The target, a CHAP domain-containing protein from Denitrobaculum tricleocarpae: MKPAIHTGKRSLQCVPYAREVSSIGIRGDAWTWWRSAKGRYARGHTPEVGAVLVLSKTKRLRYGHLAVVAEVLNDREVLVHQANWLNRGRIHRYTPVVDVSPNNDWSSVRVWYTPGQKYGKRAYKVSGFIYPDTLEAKR

The starting binder, a 115-residue nanobody: EVQLVESGGGLVQTGDSLRLSCAASGSTLRSHYSAWFRQAPGKQRELVARVLGRNFKEYADFAKVRFTISRDTAKQTVYLQMSSLRPEDTAVYYCAVYRRRQKYWGQGTQVTVSS

Co-folded model of the target and the binder:
């Protein structure tokens, strides 16, 4: 499965797209999803298929960002599905994301720049992964 | 614990249609990954189709036109509708789901397509 940017009529922000793909029913700005998931969904720092990768709010990512893990390739690389990655709401499928943290803890990542066919130069801070399994009170 | 049971396989002719079913125990199909894979003798297991979340469907290139994945969460069942079957579709077909970061596989159902 190759990285692809879909150029059709459909334009989406990262949050509605992540909700559509993942089944995780959180609303609000991307960066708030990390805290909003507490007590509702399992959270962690290891990628898994179907999990939402949460990029933290920073000066460069004013609202944070969300992407859904589509494949886990190895200890440091995943493919994600996302929308609006630096490009006016376009859908990006199978975008590589690489963990560049010193300790392989998925705290810092670089994101593939599909037009240039290489990882972008910037590292982005990661809050973590939200898993699609709900935390049910009625255990 | 998730248990998956595939059914609906069998011997069919080229051009036939077949519907595979995968029954799951528990509530693993509500908002999770569900998929069909296949494995022919001497080959690696390969993705046929999958559903992420509620209804986000993806297909391998060979399956895009001829196969349809669906699921019925009320019945806890995932389906693969196969049409225009060819001898190269002969394989054991497995369903798979994720729950709590663990992948579960069924035992498989054989599909044999004669020329």
């Amino acid at each position: 499965m190759k990285p692809a940017i879909h150029t059709g009529k459909r334009s989406l922000q990262c949050v509605p797209y992540a909700r559509e793909v993942s089944s995780i029913g959180i609303r609000g700005d991307a960066w708030t999803w990390w805290r909003s998931a507490k007590g509702r969904y399992a959270r962690g720092h290891t990628p898994e298929v179907g999990a939402v990768l949460v990029l933290s709010k920073t000066k460069r990512l004013r609202y944070g960002h969300l992407a859904v893990v589509a494949e886990v390739l190895n200890d440091r690389e995943v493919l994600v599905h996302q929308a609006n990655w630096l490009n006016r709401g376009r859908i990006h499928r199978y975008t590589p994301v690489v963990d560049v943290s010193p300790n392989n803890d998925w705290s810092s990542v670089r994101v593939w720049y599909t037009p240039g066919q290489k990882y972008g130069k910037r590292a982005y801070k990661v809050s973590g992964f939200i898993y699609p399994d709900t935390l049910e009170a009625k255990r | 614990e998730v248990q998956l049971v595939e059914s609906g396989g069998g011997l069919v002719q080229t051009g036939d249609s077949l519907r595979l079913s995968c029954a799951a125990s528990g509530s693993t199909l509500r908002s999770h990954y569900s998929a069909w894979f296949r494995q022919a003798p001497g080959k690696q297991r390969e993705l046929v189709a999958r559903v992420l979340g509620r209804n986000f469907k993806e297909y391998a290139d060979f399956a895009k036109v001829r196969f349809t994945i669906s699921r019925d969460t009320a019945k806890q069942t995932v389906y693969l509708q196969m049409s225009s079957l060819r001898p190269e579709d002969t394989a054991v077909y497995y369903c798979a789901v994720y729950r709590r970061r663990q992948k579960y596989w069924g035992q498989g159902t054989q599909v044999t397509v004669s020329s």

The site combines a helix carrying the target's V21, strands bearing A70, H81, R93 and Y94, and loops around E48, V49, P132 and D133. Residues are numbered sequentially along each chain, not by an antibody scheme. Every structure and binding effect here is computed, and none has been measured.

In the starting model, the binder's CDR1 sets H32 against the target's P132 and D133, and Y33 against V49. From CDR2, R50 reaches A70 and E71, L52 and F56 lean on V21, and E58 hydrogen-bonds to H81 and Y94. CDR3 rests Y98 on V49 and R101 on E48. All edits are to the binder.

When L52F/E58F is applied, predicted binding weakens sharply. L52 fits against the target's V21, and E58 offers a carboxylate to H81 and Y94. Phenylalanine adds bulk at the first position and cannot hydrogen-bond at the second. Either could be costly, but the variant has no reliable bound model to tell us which.

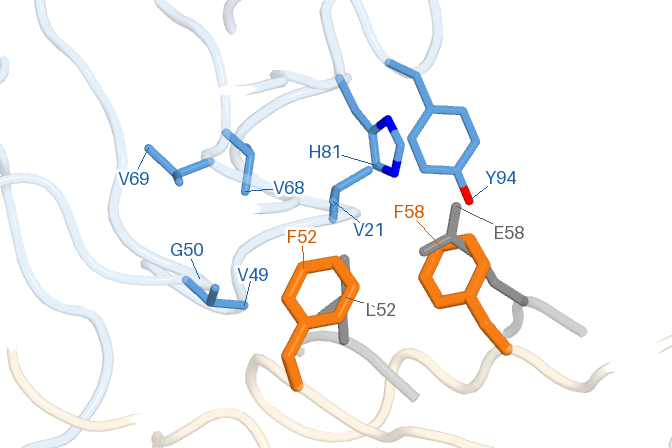
L52F/E58F near the target's V21, H81 and Y94, with old side chains gray, new ones orange and target residues blue. In every panel, a dashed line is a polar contact in that particular model; the text follows the consensus of the predictions, so the two can differ.

Against the target, S34V/F56V/E58D makes for a worse predicted binder. S34 has no stable contact to lose, but valine is much smaller than the F56 ring that covers the target's V21 and R93, and aspartate pulls the acid at 58 back by a carbon. The placement becomes uncertain, and the edits cannot be separated.

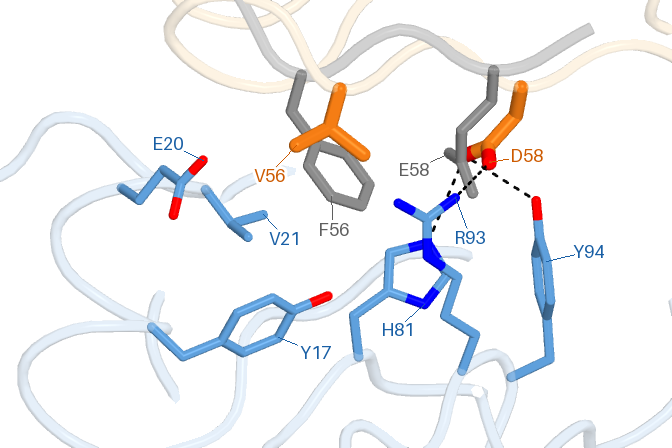
E58D and F56V beside the target's V21, H81, R93 and Y94.

Relative to the best design so far, still the starting one, F56W/Y98M/R100K is predicted to bind far more poorly. No convincing complex emerges. R100 only grazes the target's E48 and lysine keeps its charge, so I suspect the others: a larger ring against V21 and R93, and a flexible chain replacing the ring on V49.

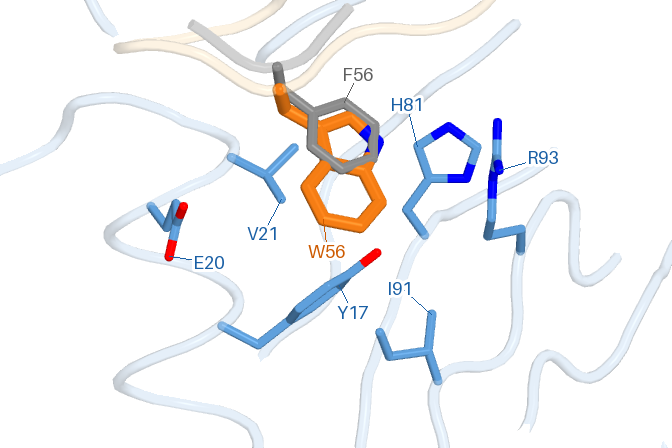
F56W beside the target's V21 and R93.

The H32Y/R100G variant is probably looser than the best design so far. Tyrosine still lies on the target's P132, but the hydrogen bond from H32 to D133 is gone. Position 100 skims E48 before and after. The lost bond is a plausible cause, though glycine may also loosen CDR3.

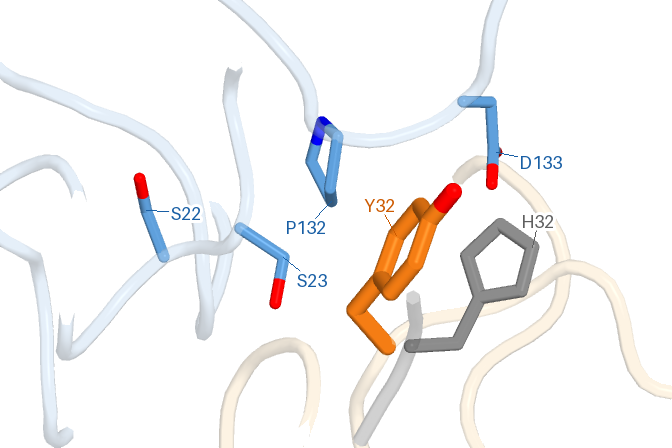
H32Y next to the target's P132 and D133.

With Y33V/L52V, the hold on the target should weaken greatly. Y33 covers the target's V49 and L52 meets V21. Valine is hydrophobic too, but shorter than either, and may leave gaps at both places. That is an inference, as the model finds no dependable way to dock this variant.

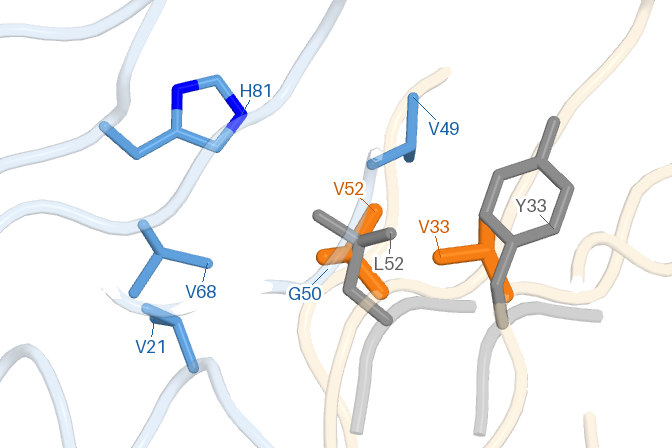
L52V and Y33V near the target's V21 and V49.

F56L/Y98F makes for a much worse binder in the prediction, with no settled position on the target. Leucine gives up the flat face that F56 presents to the target's V21 and R93, while phenylalanine removes only the hydroxyl from Y98, beside V49. Every variant so far that changes F56 has suffered, though always with other edits.

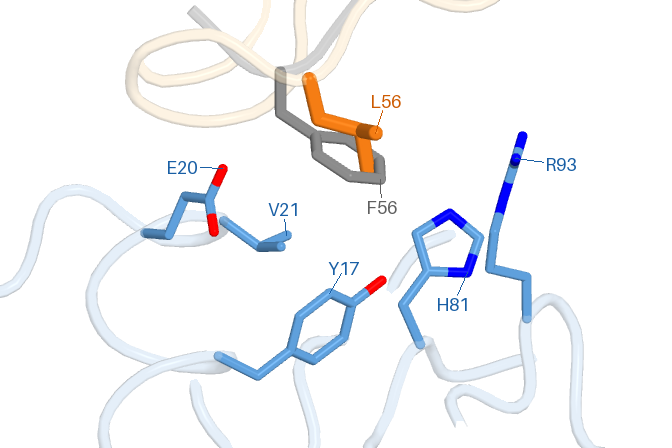
F56L beside the target's V21 and R93.

Compared with the best design so far, R50Y/E58D gives a better predicted binder, and both edits are carried forward. R50 gives up its salt bridge to the target's E71 and its hydrogen bond to the A70 backbone. In exchange, Y50 hydrogen-bonds to H81 and Y94 and packs against Y94. D58 no longer reaches H81, but keeps the bond to Y94 and now leans on it. Tyrosine seems to take over part of the old glutamate's job, with the shorter acid perhaps making room. E58D also appeared in a poorer variant, so its value may depend on its neighbours.

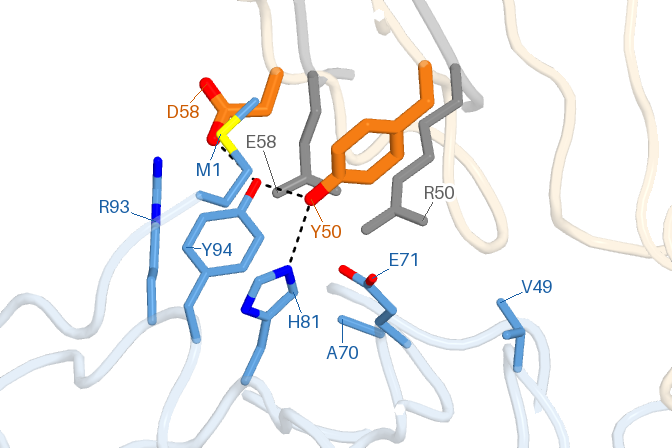
R50Y/E58D among the target's A70, E71, H81 and Y94.

S27K/L52P is probably far looser than the new best design. S27 makes no lasting contact, whereas L52 now rests on the target's A70. Proline would shorten that side chain and constrain the CDR2 backbone, which may be why no trustworthy complex is found.

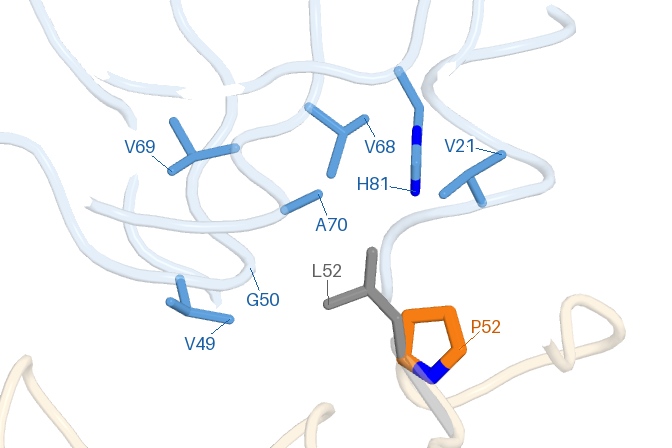
L52P near the target's V21 and A70, with the variant laid onto the earlier design's pose.

When L29F/R54K/K103F is applied, binding should strengthen, and all three edits are kept. R54 only brushes the target's V21, S22 and S23, while K54 forms backbone-to-backbone hydrogen bonds with V21 and S22. Any benefit from lysine is therefore likely indirect, through how the loop sits. Positions 29 and 103 have no steady target contact before or after, but may still contribute by shaping the binder.

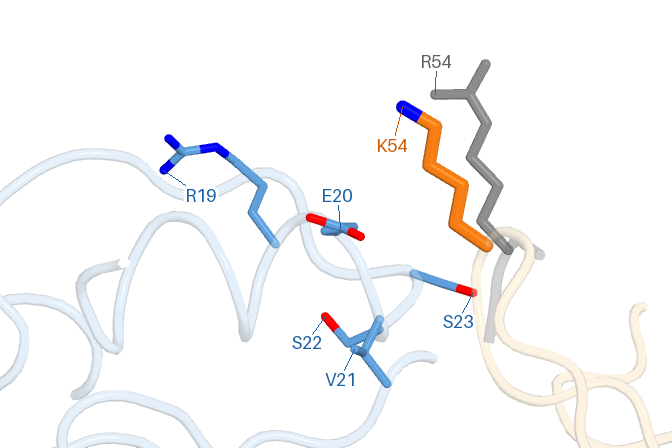
R54K alongside the target's V21, S22 and S23.

Against the target, K54N/R100Y/R101I makes for a far worse predicted binder, one that cannot be placed with confidence. R101 had been lying on the target's T46 and E48, R100 hovering by E48 and D133, and K54 bonding through its backbone. Removing three positive charges, two of them beside acidic residues, could well account for the loss.

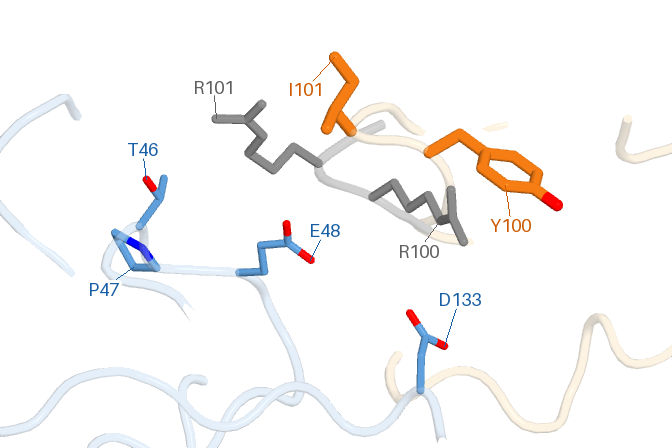
R101I and R100Y near the target's T46, E48 and D133, with the variant laid onto the earlier design's pose.

Relative to the best design so far, Y50E/R101P should be a much poorer binder. Glutamate removes the ring that packs on the target's Y94 and puts a second acid near the binder's D58. Proline takes away the long side chain on T46 and E48. Both look damaging, and no clear bound arrangement remains to distinguish them.

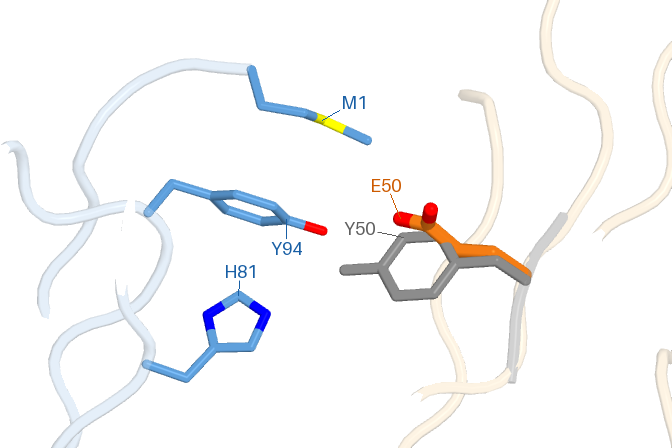
Y50E near the target's H81 and Y94, with the variant laid onto the earlier design's pose.

L52I/F56S is likely to be far looser, and its docking is unresolved. F56 by now spans the target's V21, H81 and R93, a surface that serine is too small to cover. Isoleucine keeps the volume of L52 but branches nearer the backbone, which may alter the fit against A70.

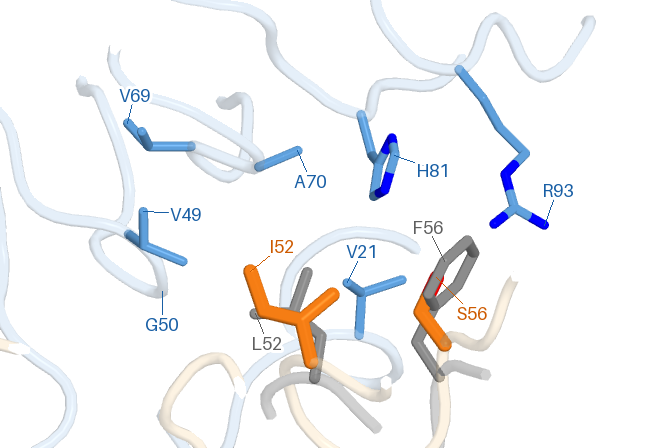
L52I/F56S near the target's V21, A70, H81 and R93.

Once G53R/R101N is introduced, predicted binding falls steeply. G53 passes close to the target's V21, S22 and S23, where there may be no room for arginine, and asparagine lacks the reach and charge of R101 at T46 and E48. Without a credible complex, both explanations stay tentative.

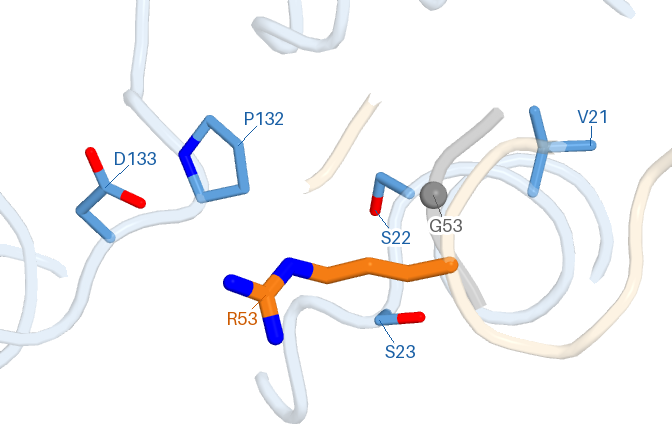
G53R beside the target's V21, S22 and S23.

G53A/N55S also makes for a far worse modelled binder. The new methyl of A53 packs on the target's S22 and S23, and position 55 loses its faint touch on E20. More tellingly, the backbone bond from the binder's K54 to V21 disappears. The turn may need glycine to lie close to the target, so that even a small added contact costs a more useful one, though N55S could share the blame.

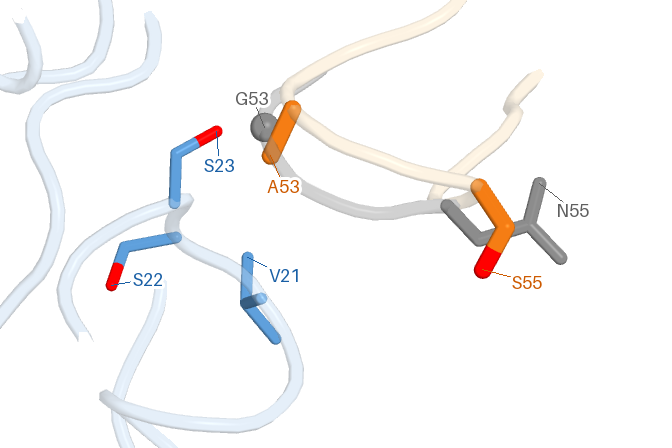
G53A/N55S against the target's V21, S22 and S23.

Compared with the best design so far, S31I/Y59F is predicted to bind better, and both edits stay. Neither serine nor isoleucine at 31 holds a contact with the target, and either ring at 59 just grazes the target's M1. The contacts do not explain this gain.

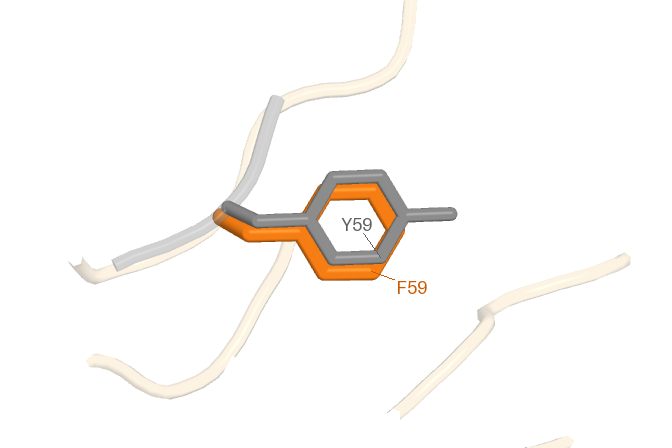
Y59F, with no target residue close enough to be drawn.

Y50F/Y98L is probably much looser than that design, with no well-defined complex. Phenylalanine keeps the ring at 50 but drops the hydroxyl that bonds to the target's H81 and Y94. Leucine replaces the Y98 ring lying over E48 and V49. The result fits a need for the Y50 hydroxyl without isolating it.

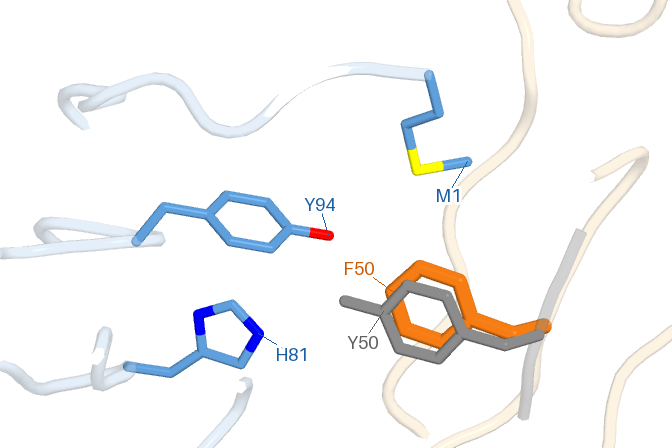
Y50F near the target's H81 and Y94.

When H32Y/K54W/R100N is applied, binding is expected to weaken greatly. H32 at this stage hydrogen-bonds to the target's S23 and packs on S23 and P132; tyrosine leaves S23 for G50 and P132. W54 packs on S23 but loses the backbone bond to V21, and N100 drops the light contact with E48 and D133. The new packing apparently does not repay the lost polar contacts.

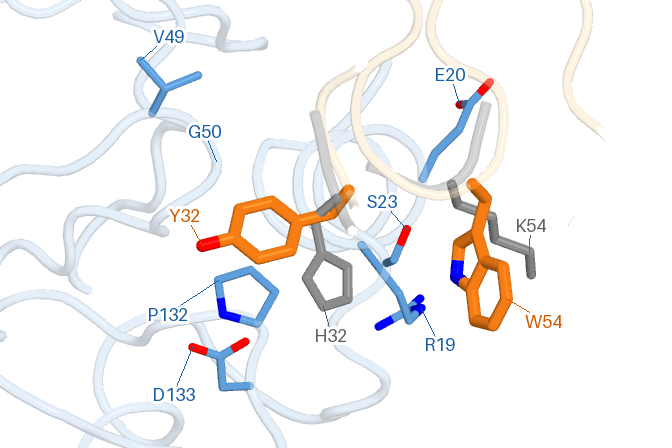
H32Y and K54W among the target's S23, G50 and P132.

Against the target, H32Y/F56Y/R99N makes for a far worse predicted binder. Y56 covers the target's V21, H81 and R93 just as F56 does. Y32, however, keeps only P132 and loses the bond to S23, while N99 abandons the salt bridge that R99 makes with D133. Those losses are the likelier causes, although the added hydroxyl at 56 is not cleared.

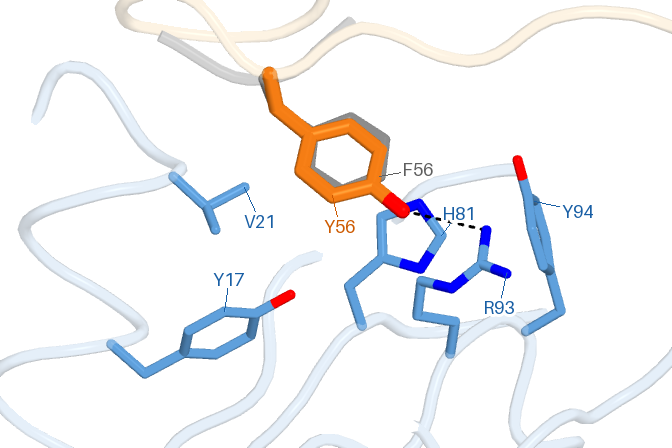
F56Y beside the target's V21, H81 and R93.

The best design overall carries L29F/S31I/R50Y/R54K/E58D/Y59F/K103F. It is predicted to bind far better than the start, with a confidently modelled interface.

Its sequence: EVQLVESGGGLVQTGDSLRLSCAASGSTFRIHYSAWFRQAPGKQRELVAYVLGKNFKDFADFAKVRFTISRDTAKQTVYLQMSSLRPEDTAVYYCAVYRRRQFYWGQGTQVTVSS

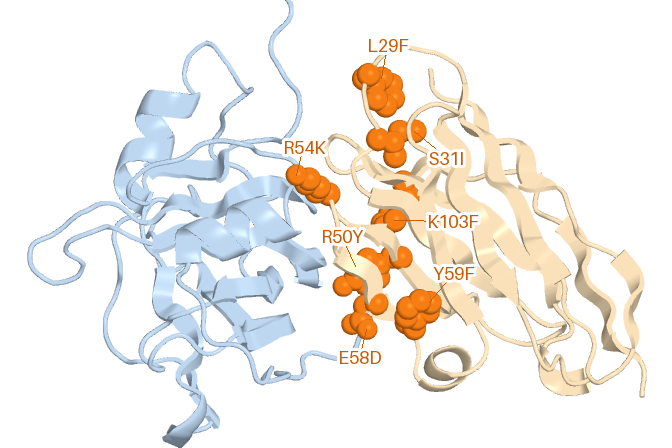
The final complex, target pale blue and binder pale orange, with side chains that differ from the start as orange spheres.

For this target, the predictions favor an interface centred on CDR2. Binder position 50 suits a tyrosine, with its ring on the target's Y94 and its hydroxyl toward H81 and Y94. Beside it, a short acid at 58 bonds to Y94 and, in the final model, forms a salt bridge with R93. Phenylalanine at 56 covers V21, H81 and R93, leucine is preferred at 52, and a G53–K54 turn appears to let the backbone bond to V21.

Around that centre, the predictions favor histidine at 32 for the target's S23 and P132, tyrosines at 33 and 98 over V49, and arginines at 99 and 101 facing the acidic D133 and E48. They argue against shrinking the aromatics, adding bulk at 52 to 54, removing the positive charge of CDR3, or trading hydrogen bonds for extra packing. Since every variant combines edits, these preferences are inferred from patterns across variants, and none is established for a single position.